Client: What is the target?

Consultant: A bacterial protein of the GIY-YIG nuclease family, or possibly one domain of it. The site combines an acid-rich helical face with neighbouring loops.

Client: The target sequence is: MLEPDSAPTCRVYIVELDPAVLSERKFVNANPRYVPGKLCLYVGSTALTPAERFANHRRGHKANRFVTRYGIRLRPDFYRHYPPMGRLEAELTEREAALELRAEGFGVWFNV

The starting minibinder is: EIERLLKYFEPEYQKAAKEAIEYVKKNPGVTLKDAMAYARKKTGRDDAPAKLAFRYILKRYMQ

Folding the sequences together gives this model.
């Protein structure tokens, strides 16, 4: 990747999803390694605060439907260690985190 | 740089990350996976949040 990244204003965040999301065929198909009993999670990034972004998800504004329907709470314990970062880094970090969590048996959705 | 990024870490994780970085400095050729295992051993934490934290900072250091 040769393009310069943006100013470091983006935050990676992670939302806990109600396990009822396991009724969603697309969610289940994305998580073939899911271990029953593990958390279901959404990984995203935003130039807002995570709290503002989560509120937008909950009210359906530019939202991911799994977060709108199943989002329970932010999980800062999973993401507080991430600094503000450029947009390109945030997108890569988002994907890397989601794939690592899937490998650990969590059910995960992220922005593709 | 790395020290600035570590300020986002809880103190226990900061210490472990710093120790893992010193381990990498003294042992050229260790992999990211090895460095992460070293950091997790120092905290006694092998849960997903710890793995995410150590992967981020060690990858940034070792790039």
């Amino acid at each position: 990747m040769l393009e310069p990244d943006s100013a470091p204003t983006c935050r990676v965040y992670i939302v806990e999803l109600d396990p009822a999301v396991l009724s969603e065929r697309k969610f289940v198909n994305a998580n073939p390694r899911y271990v029953p009993g593990k958390l279901c999670l959404y990984v995203g990034s935003t130039a807002l605060t995570p709290a503002e972004r989560f509120a937008n998800h909950r009210r359906g504004h530019k939202a991911n439907r799994f977060v709108t329907r199943y989002g329970i709470r932010l999980r800062p314990d999973f993401y507080r260690h991430y600094p503000p970062m450029g947009r390109l880094e945030a997108e890569l970090t988002e994907r890397e985190a989601a794939l690592e969590l899937r490998a650990e048996g969590f059910g995960v959705w992220f922005n593709v | 740089e790395i020290e600035r990024l570590l300020k986002y870490f809880e103190p226990e994780y900061q210490k472990a990350a710093k120790e893992a970085i010193e381990y990498v400095k003294k042992n050229p050729g260790v992999t990211l996976k090895d460095a992460m295992a070293y950091a997790r051993k120092k905290t006694g934490r092998d849960d997903a949040p710890a793995k995410l934290a150590f992967r981020y900072i060690l990858k940034r250091y070792m790039q």

How do they meet?

Consultant: The binder's fourth helix lies along target E89 to E104, while its first helix and the following loop meet the target loop from R80 to M85. All structures and binding effects here are inferred by computation, not observed. Changes are always to the binder, and each design is compared with the reference, the best so far.

Client: Binder K51 pairs with target E104. Y56 rests on target Y82, P83 and M85 and hydrogen-bonds to E89. Do K51H and Y56V leave affinity intact?

Consultant: No, predicted affinity drops sharply, and no reliable pose emerges. Valine probably cannot fill the ring's space, and histidine is a poor partner for an acid, but their effects can't be separated.

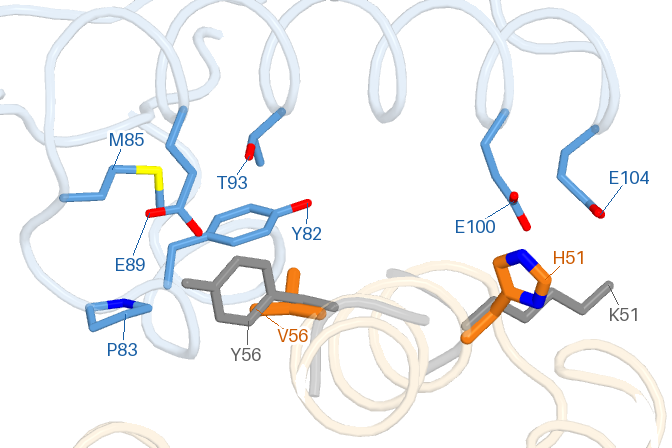
Y56V and K51H laid onto the earlier pose near target Y82, P83, M85 and E104, with old side chains gray, new ones orange and target residues blue. These views use one predicted model apiece and draw its polar contacts as dashes; a bond that most other predictions lack is treated as absent in the text.

Client: Binder L5 touches target P83, and K51 pairs with target E104. What is your verdict on L5K with K51R?

Consultant: A predicted help, so this becomes the reference. K5 still touches P83 and adds a salt bridge to target E89, while R51 keeps the one to E104. The added charge pair is a plausible cause, though either change may contribute.

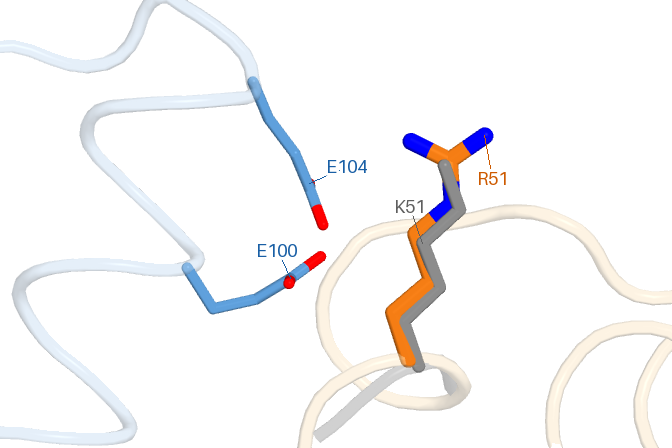
K51R beside target E100 and E104.

Client: Binder E1 has no lasting contact, K5 meets target P83 and E89, and Y56 also bonds to E89. Tell me whether E1M, K5L and Y56F affect binding.

Consultant: They seem to: predicted binding weakens greatly. M1 makes no lasting contact, and L5 and F56 keep their nonpolar contacts, but both links to E89 go, as does binder R60's salt bridge to target E96. Losing these polar partners may explain it.

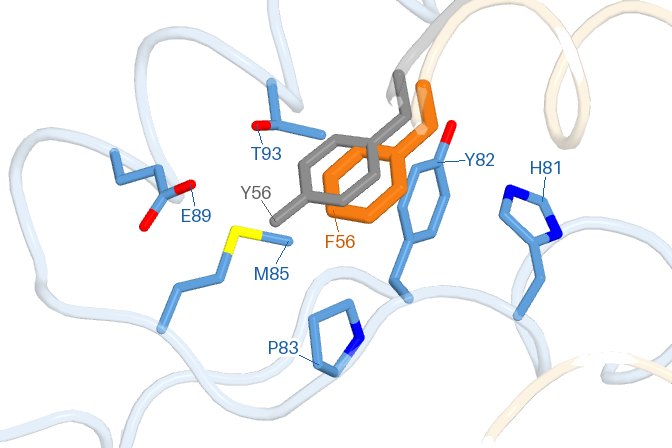
Y56F among target Y82, P83, M85 and E89.

Client: Binder Y56 bonds to target E89, while Y61 lies off the interface. Is Y56F with Y61F an improvement or a regression?

Consultant: Neither; it is predicted to perform on par, and the reference stays. F56 loses the hydrogen bond but still covers target Y82, P83, M85 and T93. The ring apparently matters more than its hydroxyl, which shifts suspicion for the previous loss toward K5L.

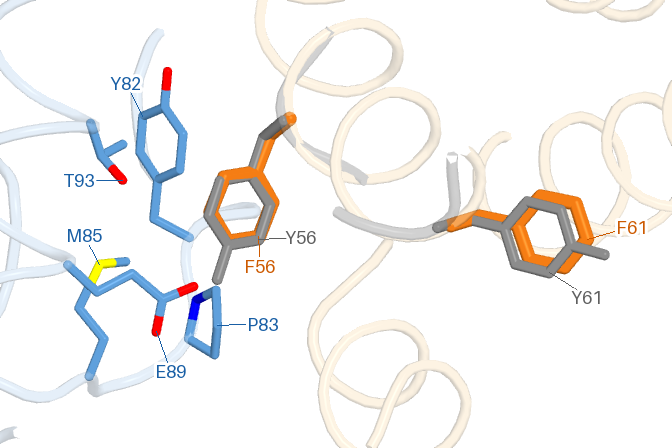
Y56F and Y61F, with target Y82, P83, M85, E89 and T93.

Client: Binder R4 grazes target P83 and P84, E10 grazes R80, and A48 sits against F78 and F106. Good or bad: R4Q, E10S and A48Y?

Consultant: Very bad, by prediction. Q4 drifts free and S10 only brushes target H81. Y48 keeps F106 and bonds to target E104, but leaves F78, and binder R51 no longer lies against E104. The large ring may crowd that corner, though it wasn't tested alone.

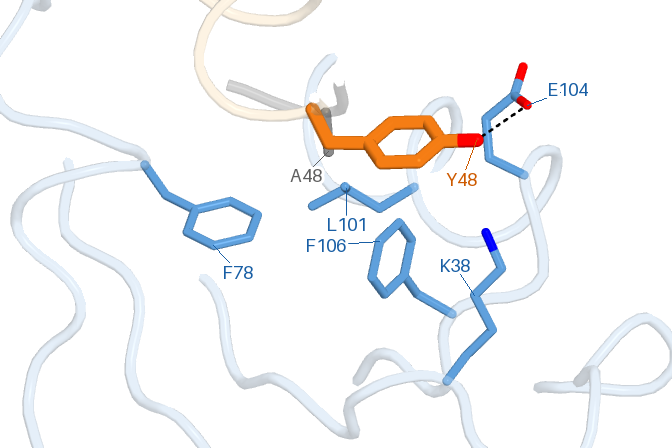
A48Y near target F78, E104 and F106.

Client: Binder Y8 covers target P83 and P84, R51 pairs with E104, and L52 nestles among F78, A97, E100 and L101. Can I order Y8L, R51D and L52A without losing binding?

Consultant: No, binding is expected to fall steeply, and the model finds no convincing pose. Aspartate would face an acid, alanine would leave a hydrophobic hollow unfilled, and the ring on the prolines is gone. Any of these could be responsible.

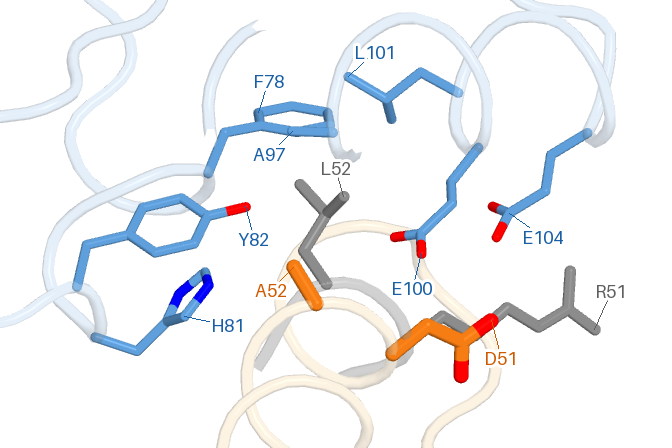
L52A and R51D near target F78, A97, L101 and E104.

Client: Binder Y8 lies on target P83 and P84, and A53 against H81. Does affinity survive Y8I with A53S?

Consultant: No, predicted affinity drops a long way. S53 still touches H81, but I8 shifts from the prolines to H81, and binder K5 loses both P83 and E89. Aromatic rings stack well on proline, so Y8 may hold the first helix in place.

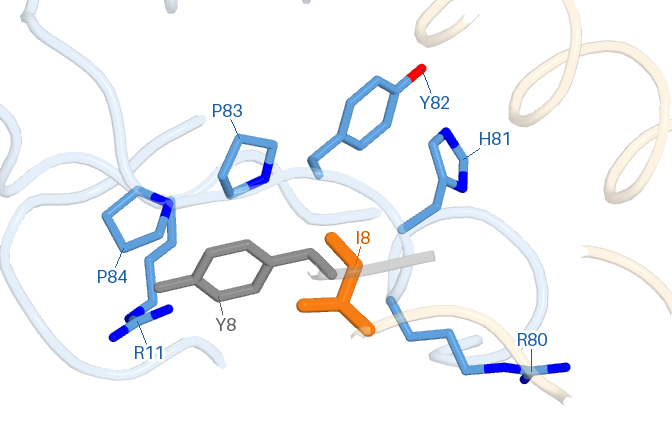
Y8I beside target H81, P83 and P84.

Client: Binder Y23 has no lasting target contact, and Y56 bonds to target E89. Are Y23F and Y56F a help or a hindrance?

Consultant: Neither, really, in the predictions, so they aren't kept. F56 again holds its nonpolar contacts without E89. Binder R4 gains a hydrogen bond to the backbone of target P84, with no evident benefit.

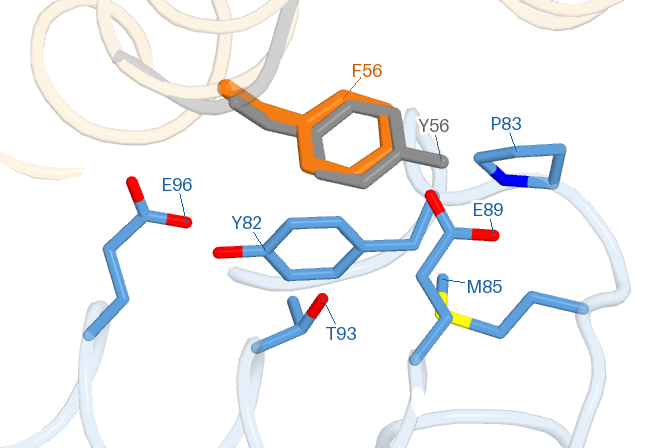
Y56F with target Y82, P83, M85 and T93.

Client: Binder F9 touches target H81, E10 skims R80, and K59 pairs with E96. Do F9W, E10K and K59R affect binding?

Consultant: They don't appear to in the model, and the reference stands. W9 adds a hydrogen bond to H81's backbone, R59 keeps the salt bridge, and K10 puts a positive charge near R80. Gains and losses may cancel, or these positions may simply be tolerant.

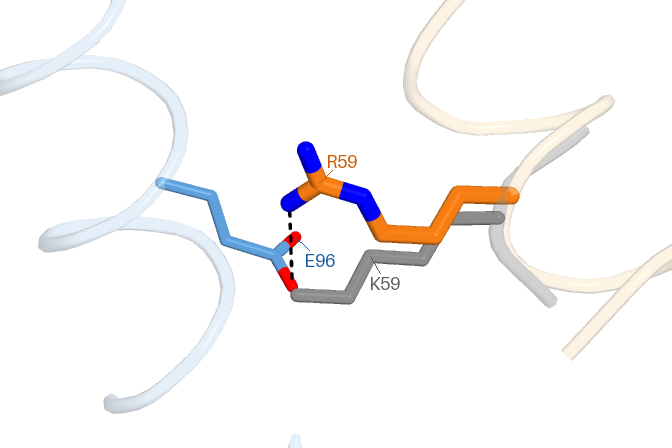
K59R beside target E96.

Client: Binder A48 meets target F78 and F106, while R51 and R55 pair with E104 and E100. Are A48G, R51V and R55L an improvement or a regression?

Consultant: Neither; predicted binding is level, so they aren't adopted. G48 makes only light contact. V51 and L55 lose their salt bridges but still lie against the target's glutamates, and binder R40 now pairs with E104. That substitute may help explain the tolerance.

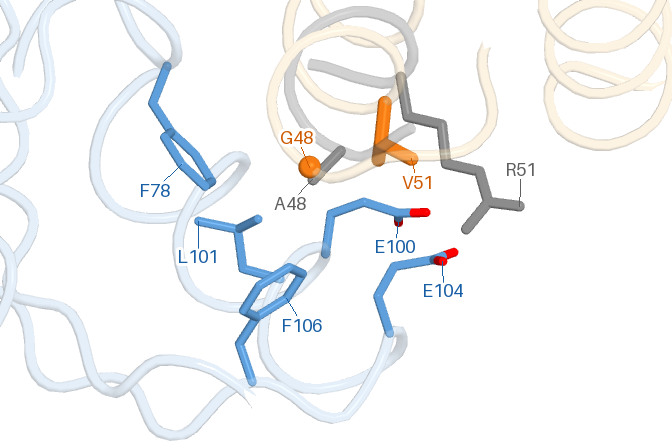
A48G and R51V near target F78, E100, E104 and F106.

Client: Binder K5 touches target P83 and pairs with E89, and K59 pairs with E96. Good or bad for binding: K5S and K59E?

Consultant: Bad, with a large predicted loss. S5 only grazes the target loop, and E59 sits near the like charge of E96. Two attractions disappear and a repulsion appears, which probably suits this acidic face poorly.

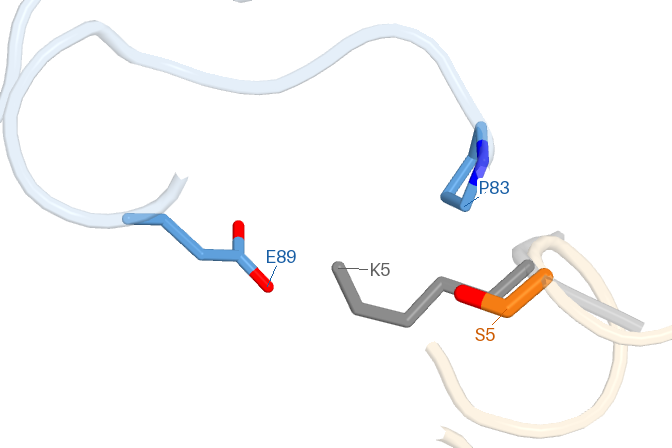
K5S near target P83 and E89.

Client: Binder Y8 covers target P83 and P84, and K59 pairs with E96. Could I safely order Y8L with K59L?

Consultant: No, binding likely drops a great deal, according to the model. L8 reaches only P83, and L59 touches E96 without a salt bridge. Either could matter, though every replacement of Y8 so far has accompanied a large loss.

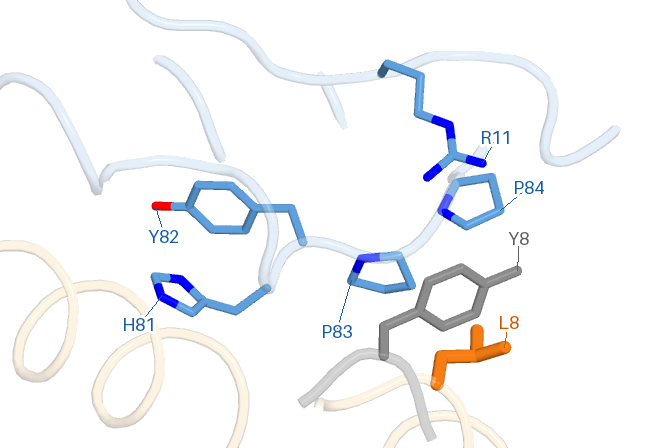
Y8L beside target P83 and P84.

Client: Binder Y13 and E19, in the second helix, have no lasting target contact, and Y56 bonds to target E89. Do Y13L, E19L and Y56F leave affinity intact?

Consultant: Predicted affinity actually increases, and all three enter the reference. F56 keeps its nonpolar contacts, and binder A53's backbone gains a hydrogen bond to target H81. Y56F brought no gain earlier, so the leucines may act through the binder's fold. Neither engages the target, and the contacts don't settle the cause.

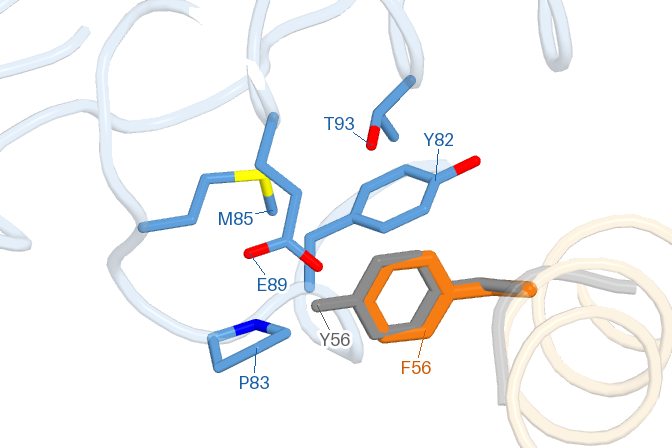
Y56F against target Y82, P83, M85 and T93.

Client: Binder Y8 covers target P83 and P84, and L52 meets A97, E100 and L101. R60 pairs with target E89 and E96 and bonds to T93. Your verdict on Y8S, L52K and R60F?

Consultant: A severe hindrance, as predicted, with no dependable pose. The changes remove a ring, put charge into a largely nonpolar patch and dismantle a polar network, so no single one can be blamed.

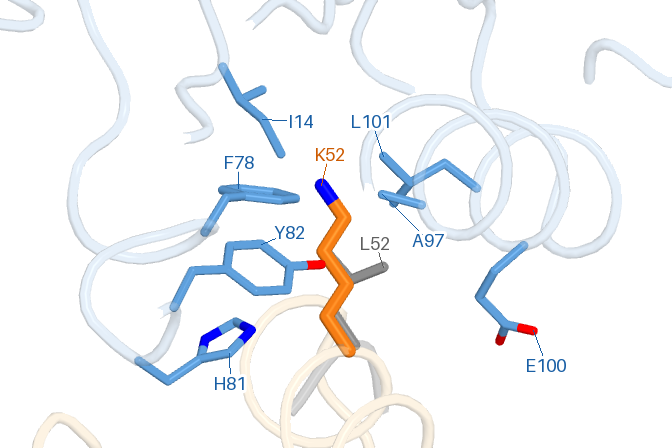
L52K laid onto the earlier pose near target F78, A97, E100 and L101.

Client: Binder R51 pairs with target E104, and A53 touches and bonds to H81. Tell me whether R51Y and A53Q affect binding.

Consultant: They seem to: modelled binding weakens drastically, and the pose becomes uncertain. Position 51 lost its charge harmlessly in the valine design, so bulk is the likelier problem, perhaps glutamine crowding H81.

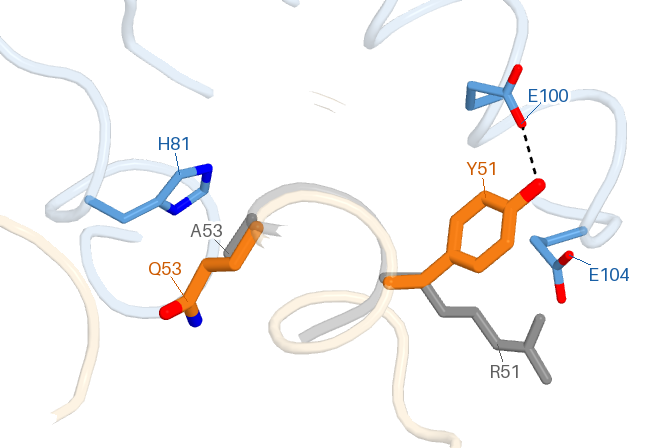
R51Y and A53Q near target H81, E100 and E104.

Client: Binder K5 pairs with target E89, L52 meets A97, E100 and L101, and R55 pairs with E100. Are K5L, L52R and R55M an improvement or a regression?

Consultant: A large predicted regression. L5 gives up E89, and R52 takes over the E100 salt bridge from position 55 but leaves A97. Binder F56 loses target M85, and A53 loses its hydrogen bond. New charge pairs apparently don't make up for the disturbed packing and the loss of K5.

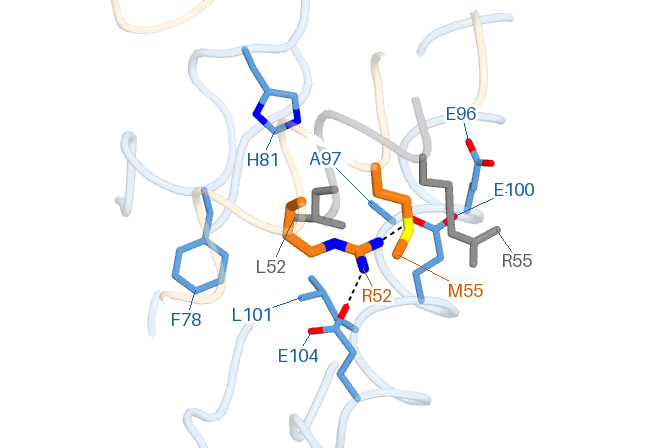
L52R and R55M near target A97, E100 and L101.

Client: Binder F9 touches target H81, A48 meets F78 and F106, and K59 pairs with E96. Good or bad: F9L, A48P and K59A?

Consultant: Neither good nor bad in the predictions, so the reference holds. P48 keeps both phenylalanines, L9 only brushes H81, and A59 lets go of E96. K59's salt bridge looks dispensable, which points toward Y8L in the earlier loss with K59L.

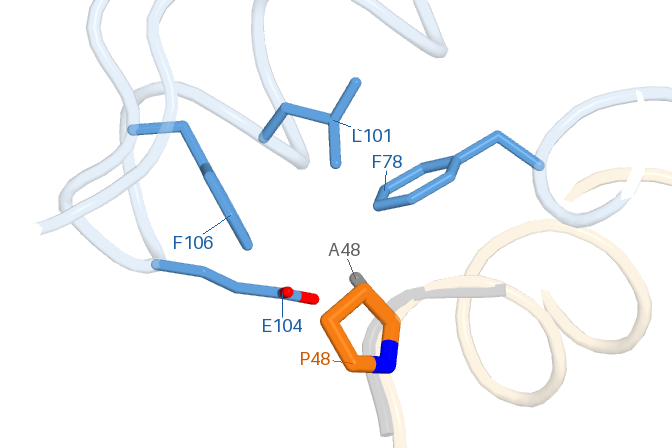
A48P beside target F78 and F106.

Client: Which design is best overall?

Consultant: The one carrying L5K, Y13L, E19L, K51R and Y56F. It is predicted to bind far better than the start, with a confidently modelled interface.

Its sequence is: EIERKLKYFEPELQKAAKLAIEYVKKNPGVTLKDAMAYARKKTGRDDAPARLAFRFILKRYMQ

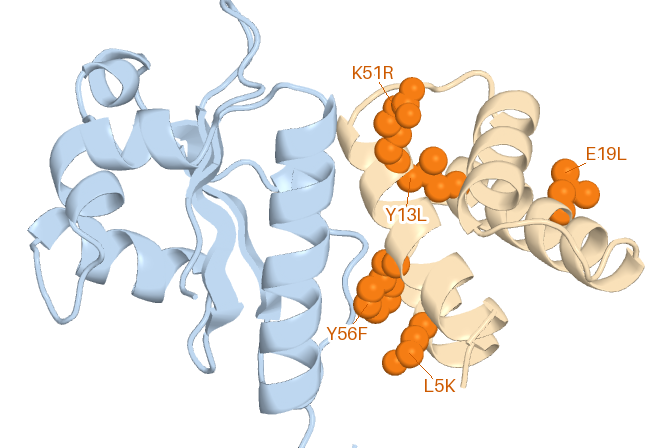
The final complex, target pale blue and binder pale orange, with side chains that differ from the start as orange spheres.

Client: So what does this target want from a binder?

Consultant: The predictions favor three anchors: tyrosine at binder position 8 on target P83 and P84, leucine at 52 by A97 and L101, and tyrosine or phenylalanine at 56 on Y82, P83 and M85. They also favor lysine at 5 facing target E89, with compact residues at 48 and alanine at 53. R60 reaches target E89, T93 and E96, though its worth is less tested. Positive residues at binder 51, 55 and 59 suit the acidic face, but some neutral replacements are tolerated.

The predictions discourage shrinking the anchors, charging 52, adding bulk at 48, 51 or 53, and placing acids opposite target E96 or E104. Since the changes came in groups, each of these preferences is an inference.